User: How does this starting nanobody sit on its target, an HTH marR-type domain-containing protein?

Target: MTRSTLEAAVAANHELFMQTGDRIEAVLTEHGLTPATAQALWAIDPDQAPPSMKTLAGRLYCNAPNLSFVMNQLTDRGLVERSADPADRRSRVVALTDDGRRVRAAVIEATLALTPFARLGDEELRQLVDLLGKALEPAAEGA

Nanobody: DVQLQASGGGSVQAGGSLRLSCVASQNNVNFLLTGWYRQVPGSQRERVALIIGDEIKYAGSVEGRFTISRDNAKNSIYLQMNNLKPEDSAVYYCRALQGKDYWGQGTQVTVSS

The two are predicted to dock like this:
Amino acid sequence: MTRSTLEAAVAANHELFMQTGDRIEAVLTEHGLTPATAQALWAIDPDQAPPSMKTLAGRLYCNAPNLSFVMNQLTDRGLVERSADPADRRSRVVALTDDGRRVRAAVIEATLALTPFARLGDEELRQLVDLLGKALEPAAEGA
Amino acid sequence: DVQLQASGGGSVQAGGSLRLSCVASQNNVNFLLTGWYRQVPGSQRERVALIIGDEIKYAGSVEGRFTISRDNAKNSIYLQMNNLKPEDSAVYYCRALQGKDYWGQGTQVTVSS
Repeated sequence: MTRSTLEAAVAANHELFMQTGDRIEAVLTEHGLTPATAQALWAIDPDQAPPSMKTLAGRLYCNAPNLSFVMNQLTDRGLVERSADPADRRSRVVALTDDGRRVRAAVIEATLALTPFARLGDEELRQLVDLLGKALEPAAEGA
Repeated sequence: DVQLQASGGGSVQAGGSLRLSCVASQNNVNFLLTGWYRQVPGSQRERVALIIGDEIKYAGSVEGRFTISRDNAKNSIYLQMNNLKPEDSAVYYCRALQGKDYWGQGTQVTVSS
């Protein structure tokens, strides 16, 4: 029985994700992070205004209780601060602390250095990004 | 939640220019993918221009004539459309993807010969 090319792409994508996690584990442990808290830290862009908790939940594919748990862990480590949204006092926004910015940068640097994607040259990475962009096209209406 | 507001459409003659704008309702929307799509009634929506990460891609039919850009400080993406042709007439939709897929309401572009 011949394995389909689609099945191969799904399996390879999963393997790349798992290998990246494995390879950065030492850096995450050094900073007291889990994969979940590292992903949340990465999702907060220090060069933009702080995102709302609702925006982060959507970005992370995360329900509100799980996001609160992750944010509590980051807060307890002094990496983020939560405050009231100036534009909507009923919502909270999340900002990186100075330590949060530094740790986020270290995680990103480690990930880019250790990811299996780093074996690819610039042209191959551009082709990969093009193919992934095609895969992320919206589904046809009524499909 | 995030909402996208598209504007800048209108009617122009062939050879003319338009600039479309799409503003996100919330700050710090670090989208993996942003772009512009267009649709003519009875046809599938087609990609016009895309930003994914730092890479920009264009449909072949618009390359050299259209320029997509993003201004994160203004939570906006733009499409500068030059040398417009009648076949560019369509409803143009902006899109942003990160965790959830967000779409603008559309803005009509009509190019007359």

Model: The structures and outcomes here are computational, judged from a predicted interface rather than an assay. Numbering is sequential along each chain, with no antibody scheme.

The nanobody's CDR1 lies along the target loop containing Gln48, while CDR2 meets the helix carrying Arg126, Val129 and Asp130. CDR3 reaches the target's Arg59, Tyr61 and Leu136, and framework residues Tyr37 and Arg47 hold the target's Glu137. This design is our initial reference, and each candidate mutates the current reference.

User: What does L33F do in CDR1?

Model: It ranks worse. Leu33 only grazes the target's Leu136, and with phenylalanine the complex cannot be placed reliably. The rigid ring may not fit there.

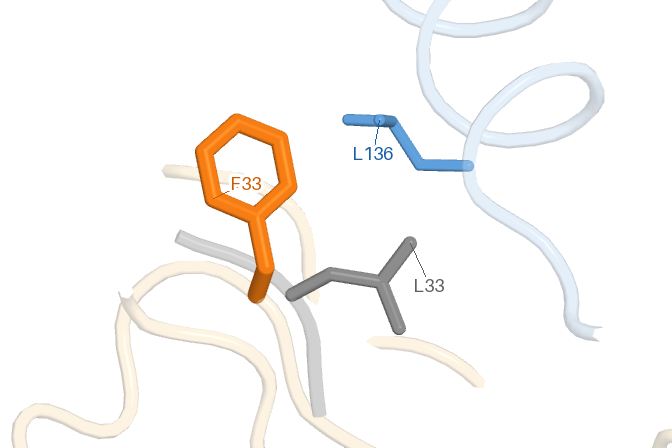
L33F beside the target's Leu136, with the old side chain gray, the new one orange and target residues blue. Dashes in these pictures mark polar contacts in a single prediction; the text counts only contacts that most of the models share.

User: And L32I, R95K and G99A together?

Model: Predicted binding is greatly reduced. In the reference, Leu32 brushes the target's Leu136, Arg95 hydrogen-bonds to that residue's backbone, and Gly99's backbone bonds to the target's Tyr61. The candidate has no dependable pose, and no single mutation can be blamed.

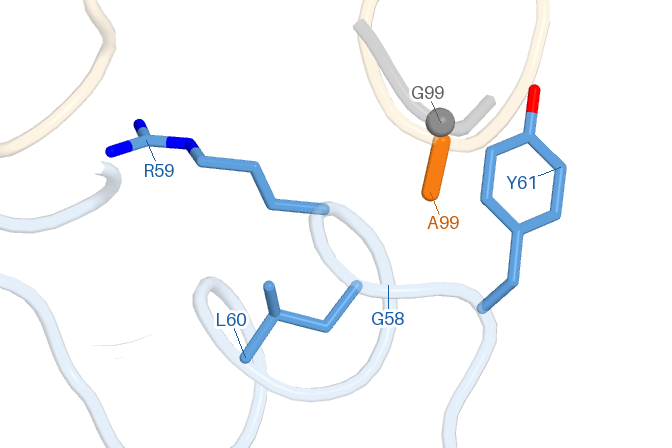
G99A overlaid on the reference pose, near the target's Gly58, Arg59 and Tyr61.

User: What about L97I in CDR3?

Model: It is expected to hurt badly. Leu97 rests against the target's Leu136, but with isoleucine no clear arrangement emerges. Both are hydrophobic, so branching nearer the backbone may be the trouble.

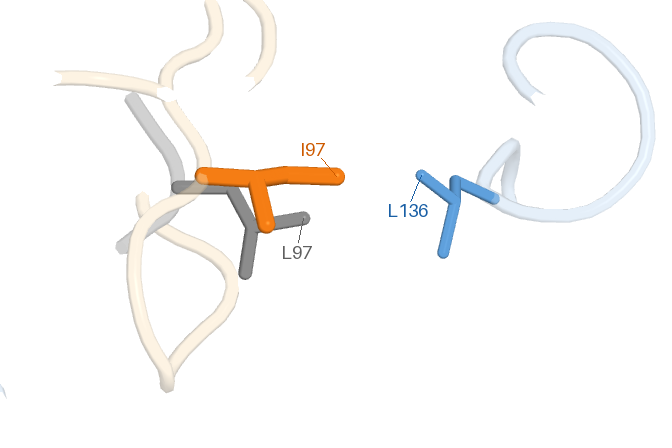
L97I with the target's Leu136.

User: How does N28F fare?

Model: This candidate ranks worse. Asn28 hydrogen-bonds through its backbone to the target's Gln48, and phenylalanine leaves the pose uncertain. It has the same backbone groups, so its bulk or lost polarity is the likelier cause.

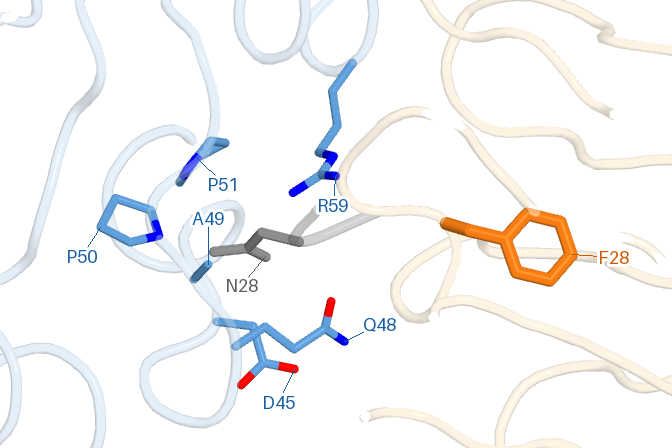
N28F overlaid on the reference pose, near the target's Asp45, Gln48 and Pro51.

User: And G99E on its own?

Model: It is predicted to impair binding severely. Gly99's backbone bond to the target's Tyr61 gives way to an unresolved pose. Glycine allows close approach and unusual backbone angles, and a charged side chain could interfere with either.

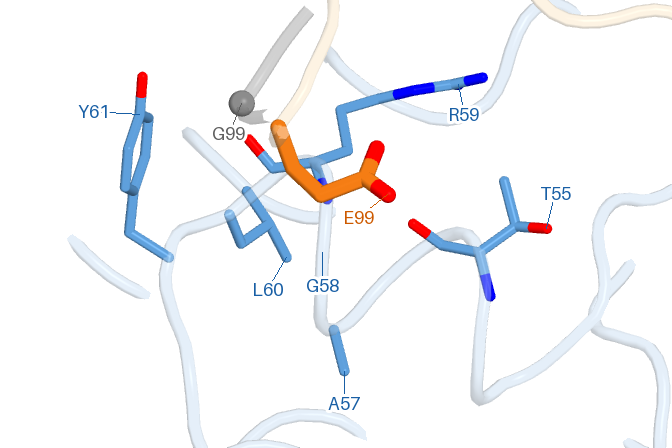
G99E overlaid on the reference pose, near the target's Gly58, Arg59 and Tyr61.

User: What happens with N28W?

Model: It ranks far worse. The model no longer settles on a complex, so Asn28's bond to the target's Gln48 has no reliable counterpart. Together with phenylalanine, this suggests that large rings suit the position poorly.

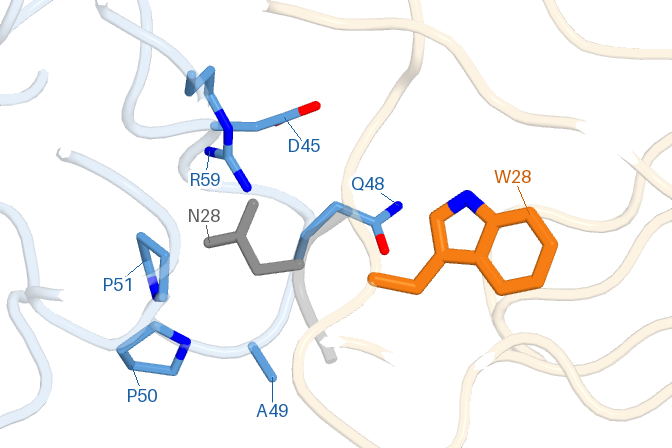
N28W near the target's Gln48, Ala49 and Pro51.

User: What about N28H, V29L and R95S?

Model: Predicted binding drops sharply. Asn28 and Val29 both make backbone bonds to the target's Gln48, and Arg95 reaches the backbone of its Leu136. The candidate has no trustworthy placement. Serine is much shorter than arginine, but the CDR1 mutations could also be responsible.

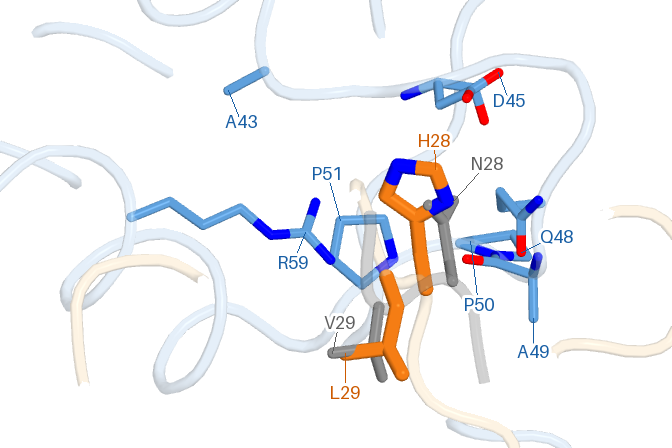
N28H and V29L near the target's Asp45, Gln48 and Arg59.

User: How does L97K compare?

Model: It ranks better and becomes the reference. Where leucine leans on the target's Leu136, lysine hydrogen-bonds to the target's Tyr61. Its flexible chain and charged tip plausibly reach a polar partner that leucine and isoleucine cannot use. Elsewhere, the nanobody's Asn27 loses contact with the target's Ala49.

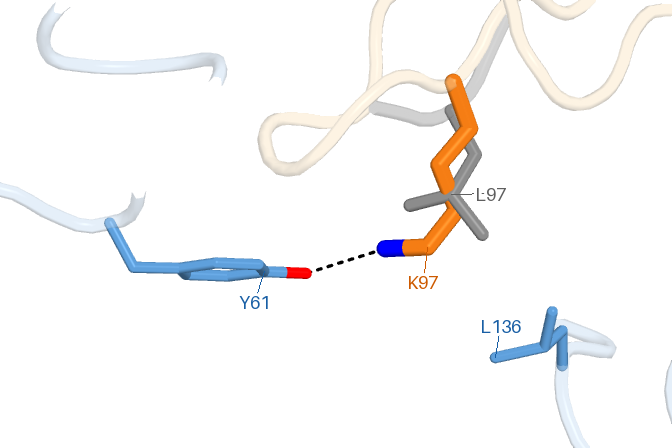
L97K with the target's Tyr61 and Leu136.

User: What do N28S, N30S and E55Q do?

Model: Predicted binding is essentially unchanged, so the reference stays. Asn28 now only skims the target, whereas Ser28 hydrogen-bonds to its Gln48. Ser30 keeps Asn30's bond to the target's Asp45 but loses its contact with Gln48. Gln55 trades Glu55's salt bridge with the target's Arg126 for a bond to that residue's backbone. Gains and losses may cancel.

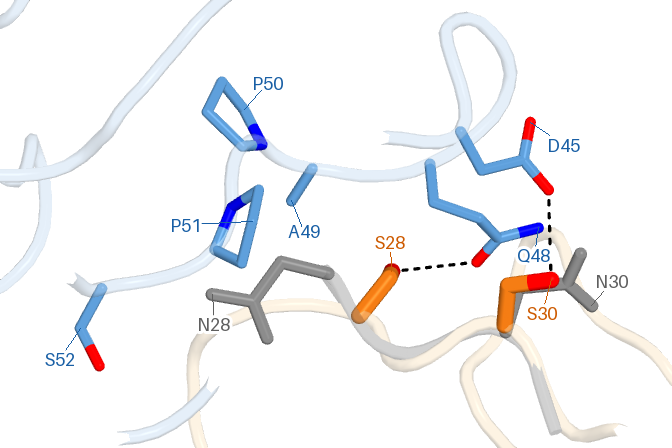
N28S and N30S near the target's Asp45 and Gln48.

User: And L33P?

Model: It is expected to hurt considerably. In this reference Leu33 sits against the target's Leu136, while the proline candidate cannot be positioned with confidence. Proline shortens the side chain's reach and restricts the backbone, possibly distorting CDR1.

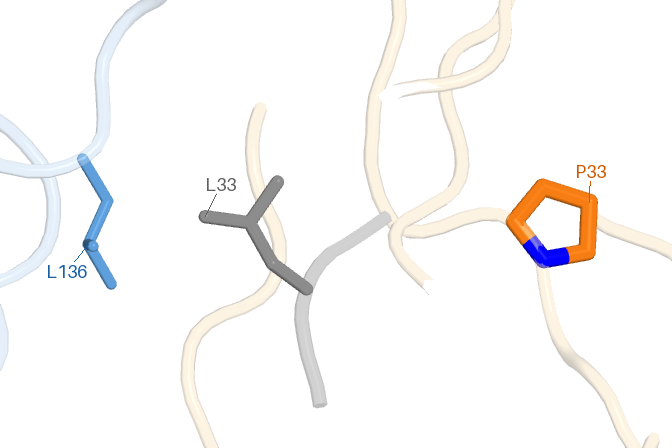
L33P overlaid on the reference pose, beside the target's Leu136.

User: What about K97M?

Model: This one ranks far worse, with no settled pose. Methionine is long and flexible like lysine, but lacks the amino group that bonds to the target's Tyr61. That suggests lysine's advantage comes from its tip.

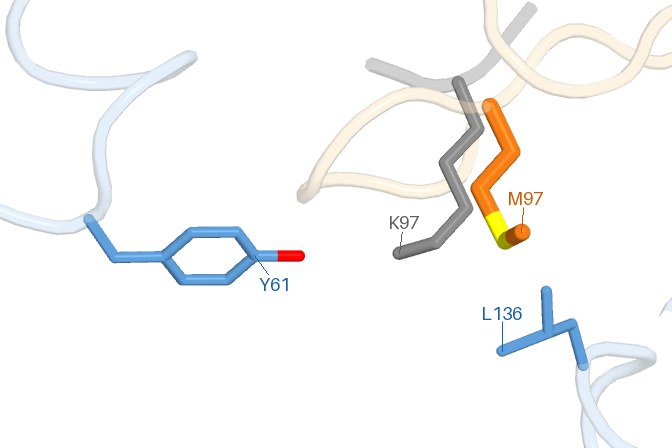
K97M with the target's Tyr61 and Leu136.

User: How do V29P, N30G and G99N fare?

Model: They are predicted to impair binding greatly. In the reference, Val29 lightly touches the target's Gln48, Asn30 bonds to its Asp45, and Gly99 to its Tyr61. The candidate's placement is unreliable. All three mutations alter backbone freedom, and their effects cannot be separated.

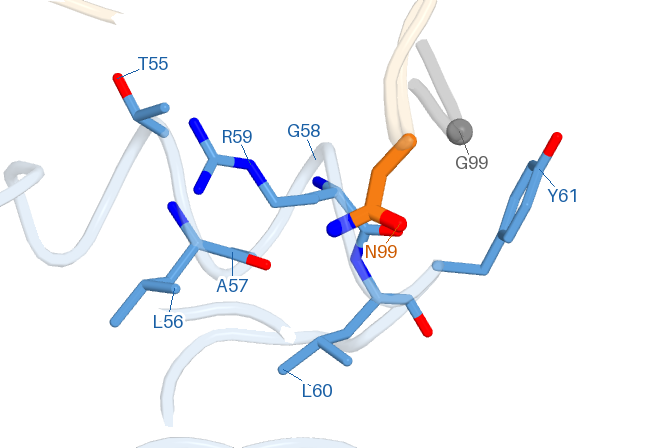
G99N overlaid on the reference pose, near the target's Gly58, Arg59 and Tyr61.

User: And T34V, K57V and K100Q?

Model: Predicted binding is reduced. Position 34 has no consistent target contact either way. Val57 still meets the target's Asp130, though without lysine's complementary charge, and Gln100 keeps Lys100's backbone bond to the target's Gly58. Elsewhere, Asp1 leaves the target's Lys54 and Tyr37 stops packing against its Glu137. The contacts do not single out a cause.

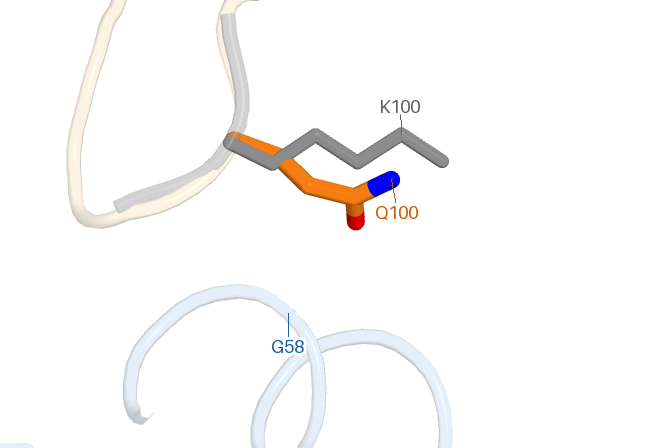
K100Q with the target's Gly58.

User: What about T34V and K100Q with G53L?

Model: That ranks worse, and the pose shifts. Unlike glycine, Leu53 reaches the target's Val129 and Leu132. Val34 stays out of contact, and Gln100 touches the target's Gly58 without the backbone bond. The nanobody's Leu33 slides from Leu136 to Pro138 on the target, its Tyr37 from Glu137 to Ala140, and its Leu50 meets Glu137. The new packing may not repay the lost hydrogen bonds.

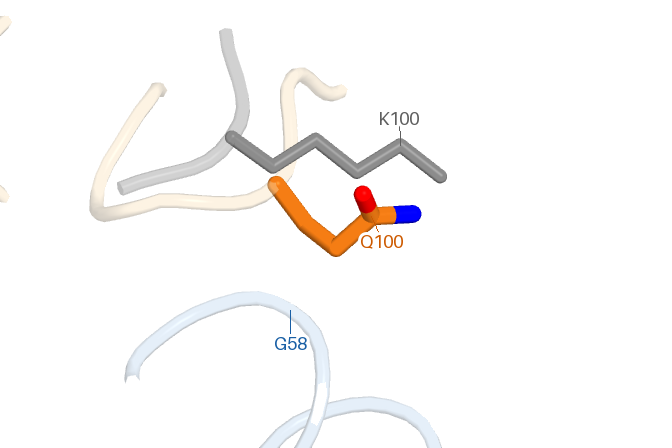
K100Q beside the target's Gly58.

User: What does K57F do in CDR2?

Model: Predicted binding is improved, making this the reference. Lysine contacts only the target's Asp130, whereas phenylalanine spreads across Arg126, Val129 and Asp130. The broad ring probably covers this helix face better. Neighbouring Ile56 also gains a backbone bond to Arg126. The gain comes even though Leu33 leaves the target's Leu136, Glu55 leaves Val129, and Tyr37 loses its bond to Glu137.

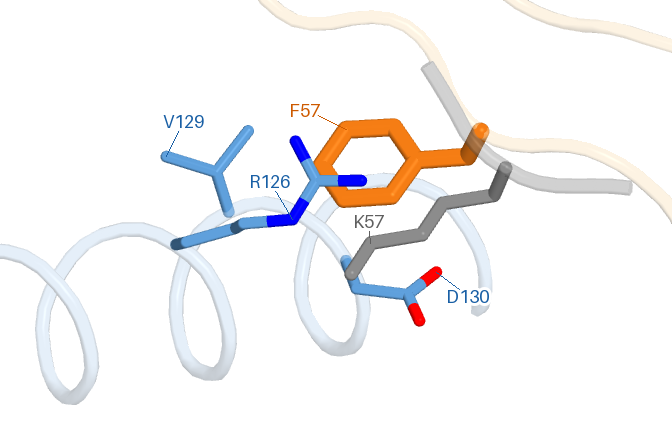
K57F with the target's Arg126, Val129 and Asp130.

User: And G53L, Q98Y and K100Q?

Model: This candidate ranks better and is carried forward. Gln98 touches the target's Arg59, and Tyr98 extends that contact to Ala43. Position 53 has no lasting contact before or after, while Gln100 stays against the target's Gly58 without the backbone bond. The nanobody's Leu33 regains Leu136 and its Leu50 meets Gly133, but Asp1 loses the target's Lys54 and Val29 its bond to Gln48. Tyrosine's wider coverage is a plausible contributor, though no candidate isolates it.

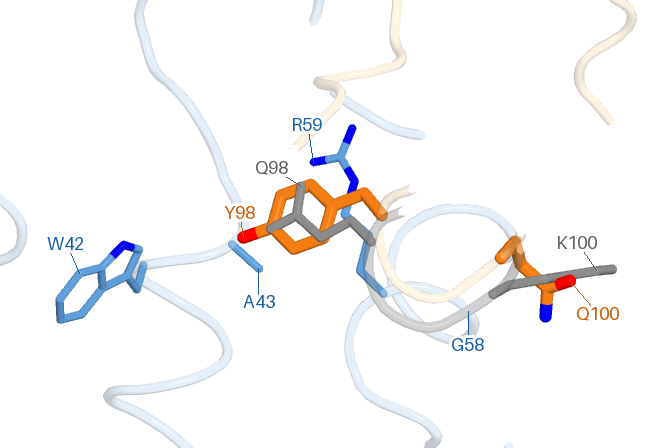
Q98Y and K100Q near the target's Ala43, Gly58 and Arg59.

User: What happens with N30S, L33K and Y98L?

Model: They are expected to hurt greatly, and the model finds no convincing pose. In the reference, Asn30 bonds to the target's Asp45, Leu33 meets its Leu136, and Tyr98 covers its Ala43 and Arg59. Ser30 is tolerated in an earlier combination, so suspicion falls more on the charge at 33 or the missing ring at 98.

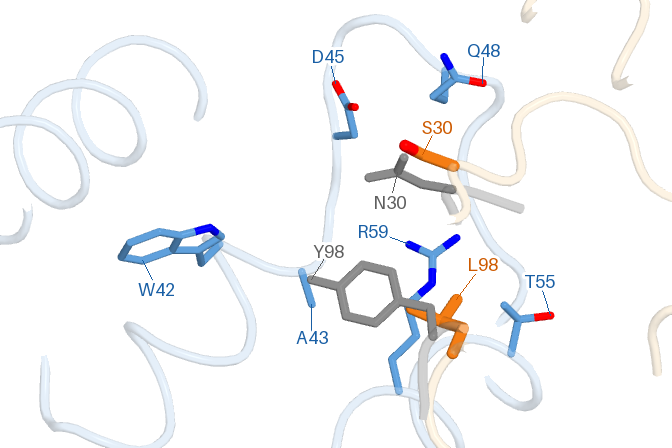
N30S and Y98L overlaid on the reference pose, near the target's Ala43, Asp45 and Arg59.

User: Which design is best overall?

Model: The one carrying G53L, K57F, L97K, Q98Y and K100Q. It ranks far better than the start, with a confidently predicted interface.

Final design: DVQLQASGGGSVQAGGSLRLSCVASQNNVNFLLTGWYRQVPGSQRERVALIILDEIFYAGSVEGRFTISRDNAKNSIYLQMNNLKPEDSAVYYCRAKYGQDYWGQGTQVTVSS

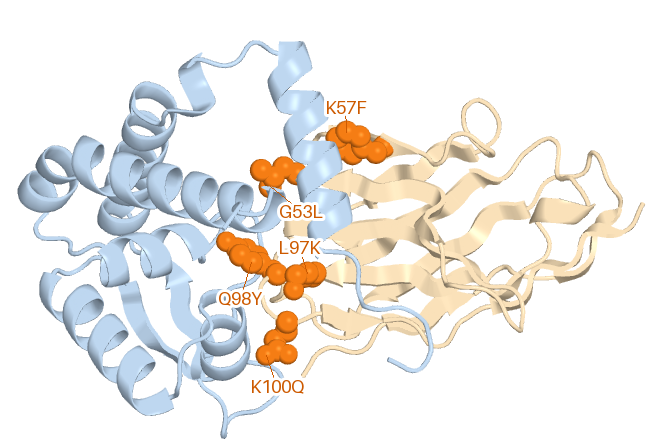
The final complex, with the target pale blue, the nanobody pale orange and mutated side chains as orange spheres.

User: What does this target want from a binder?

Model: The predictions favor an aromatic ring at nanobody position 57, over the target's Arg126, Val129 and Asp130. Tyrosine at 98, against Ala43 and Arg59, also looks useful, though it arrives with other mutations. Lysine is preferred at 97, but its bond to the target's Tyr61 is not among the final contacts, so its role there is uncertain.

They also favor keeping Gly99 against the target's Tyr61, Leu33 and Arg95 at its Leu136, and small polar residues at 28 and 30 beside its Asp45 and Gln48. In the final model, the nanobody's Glu55 forms a salt bridge with Arg126, and its Arg47 with Asp130 and Glu137.

The clearest things to avoid are large rings at 28, phenylalanine or proline at 33, isoleucine or methionine at 97, and glutamate at 99. Replacing Arg95 and introducing Val34 also look unfavorable, but appear only in combinations.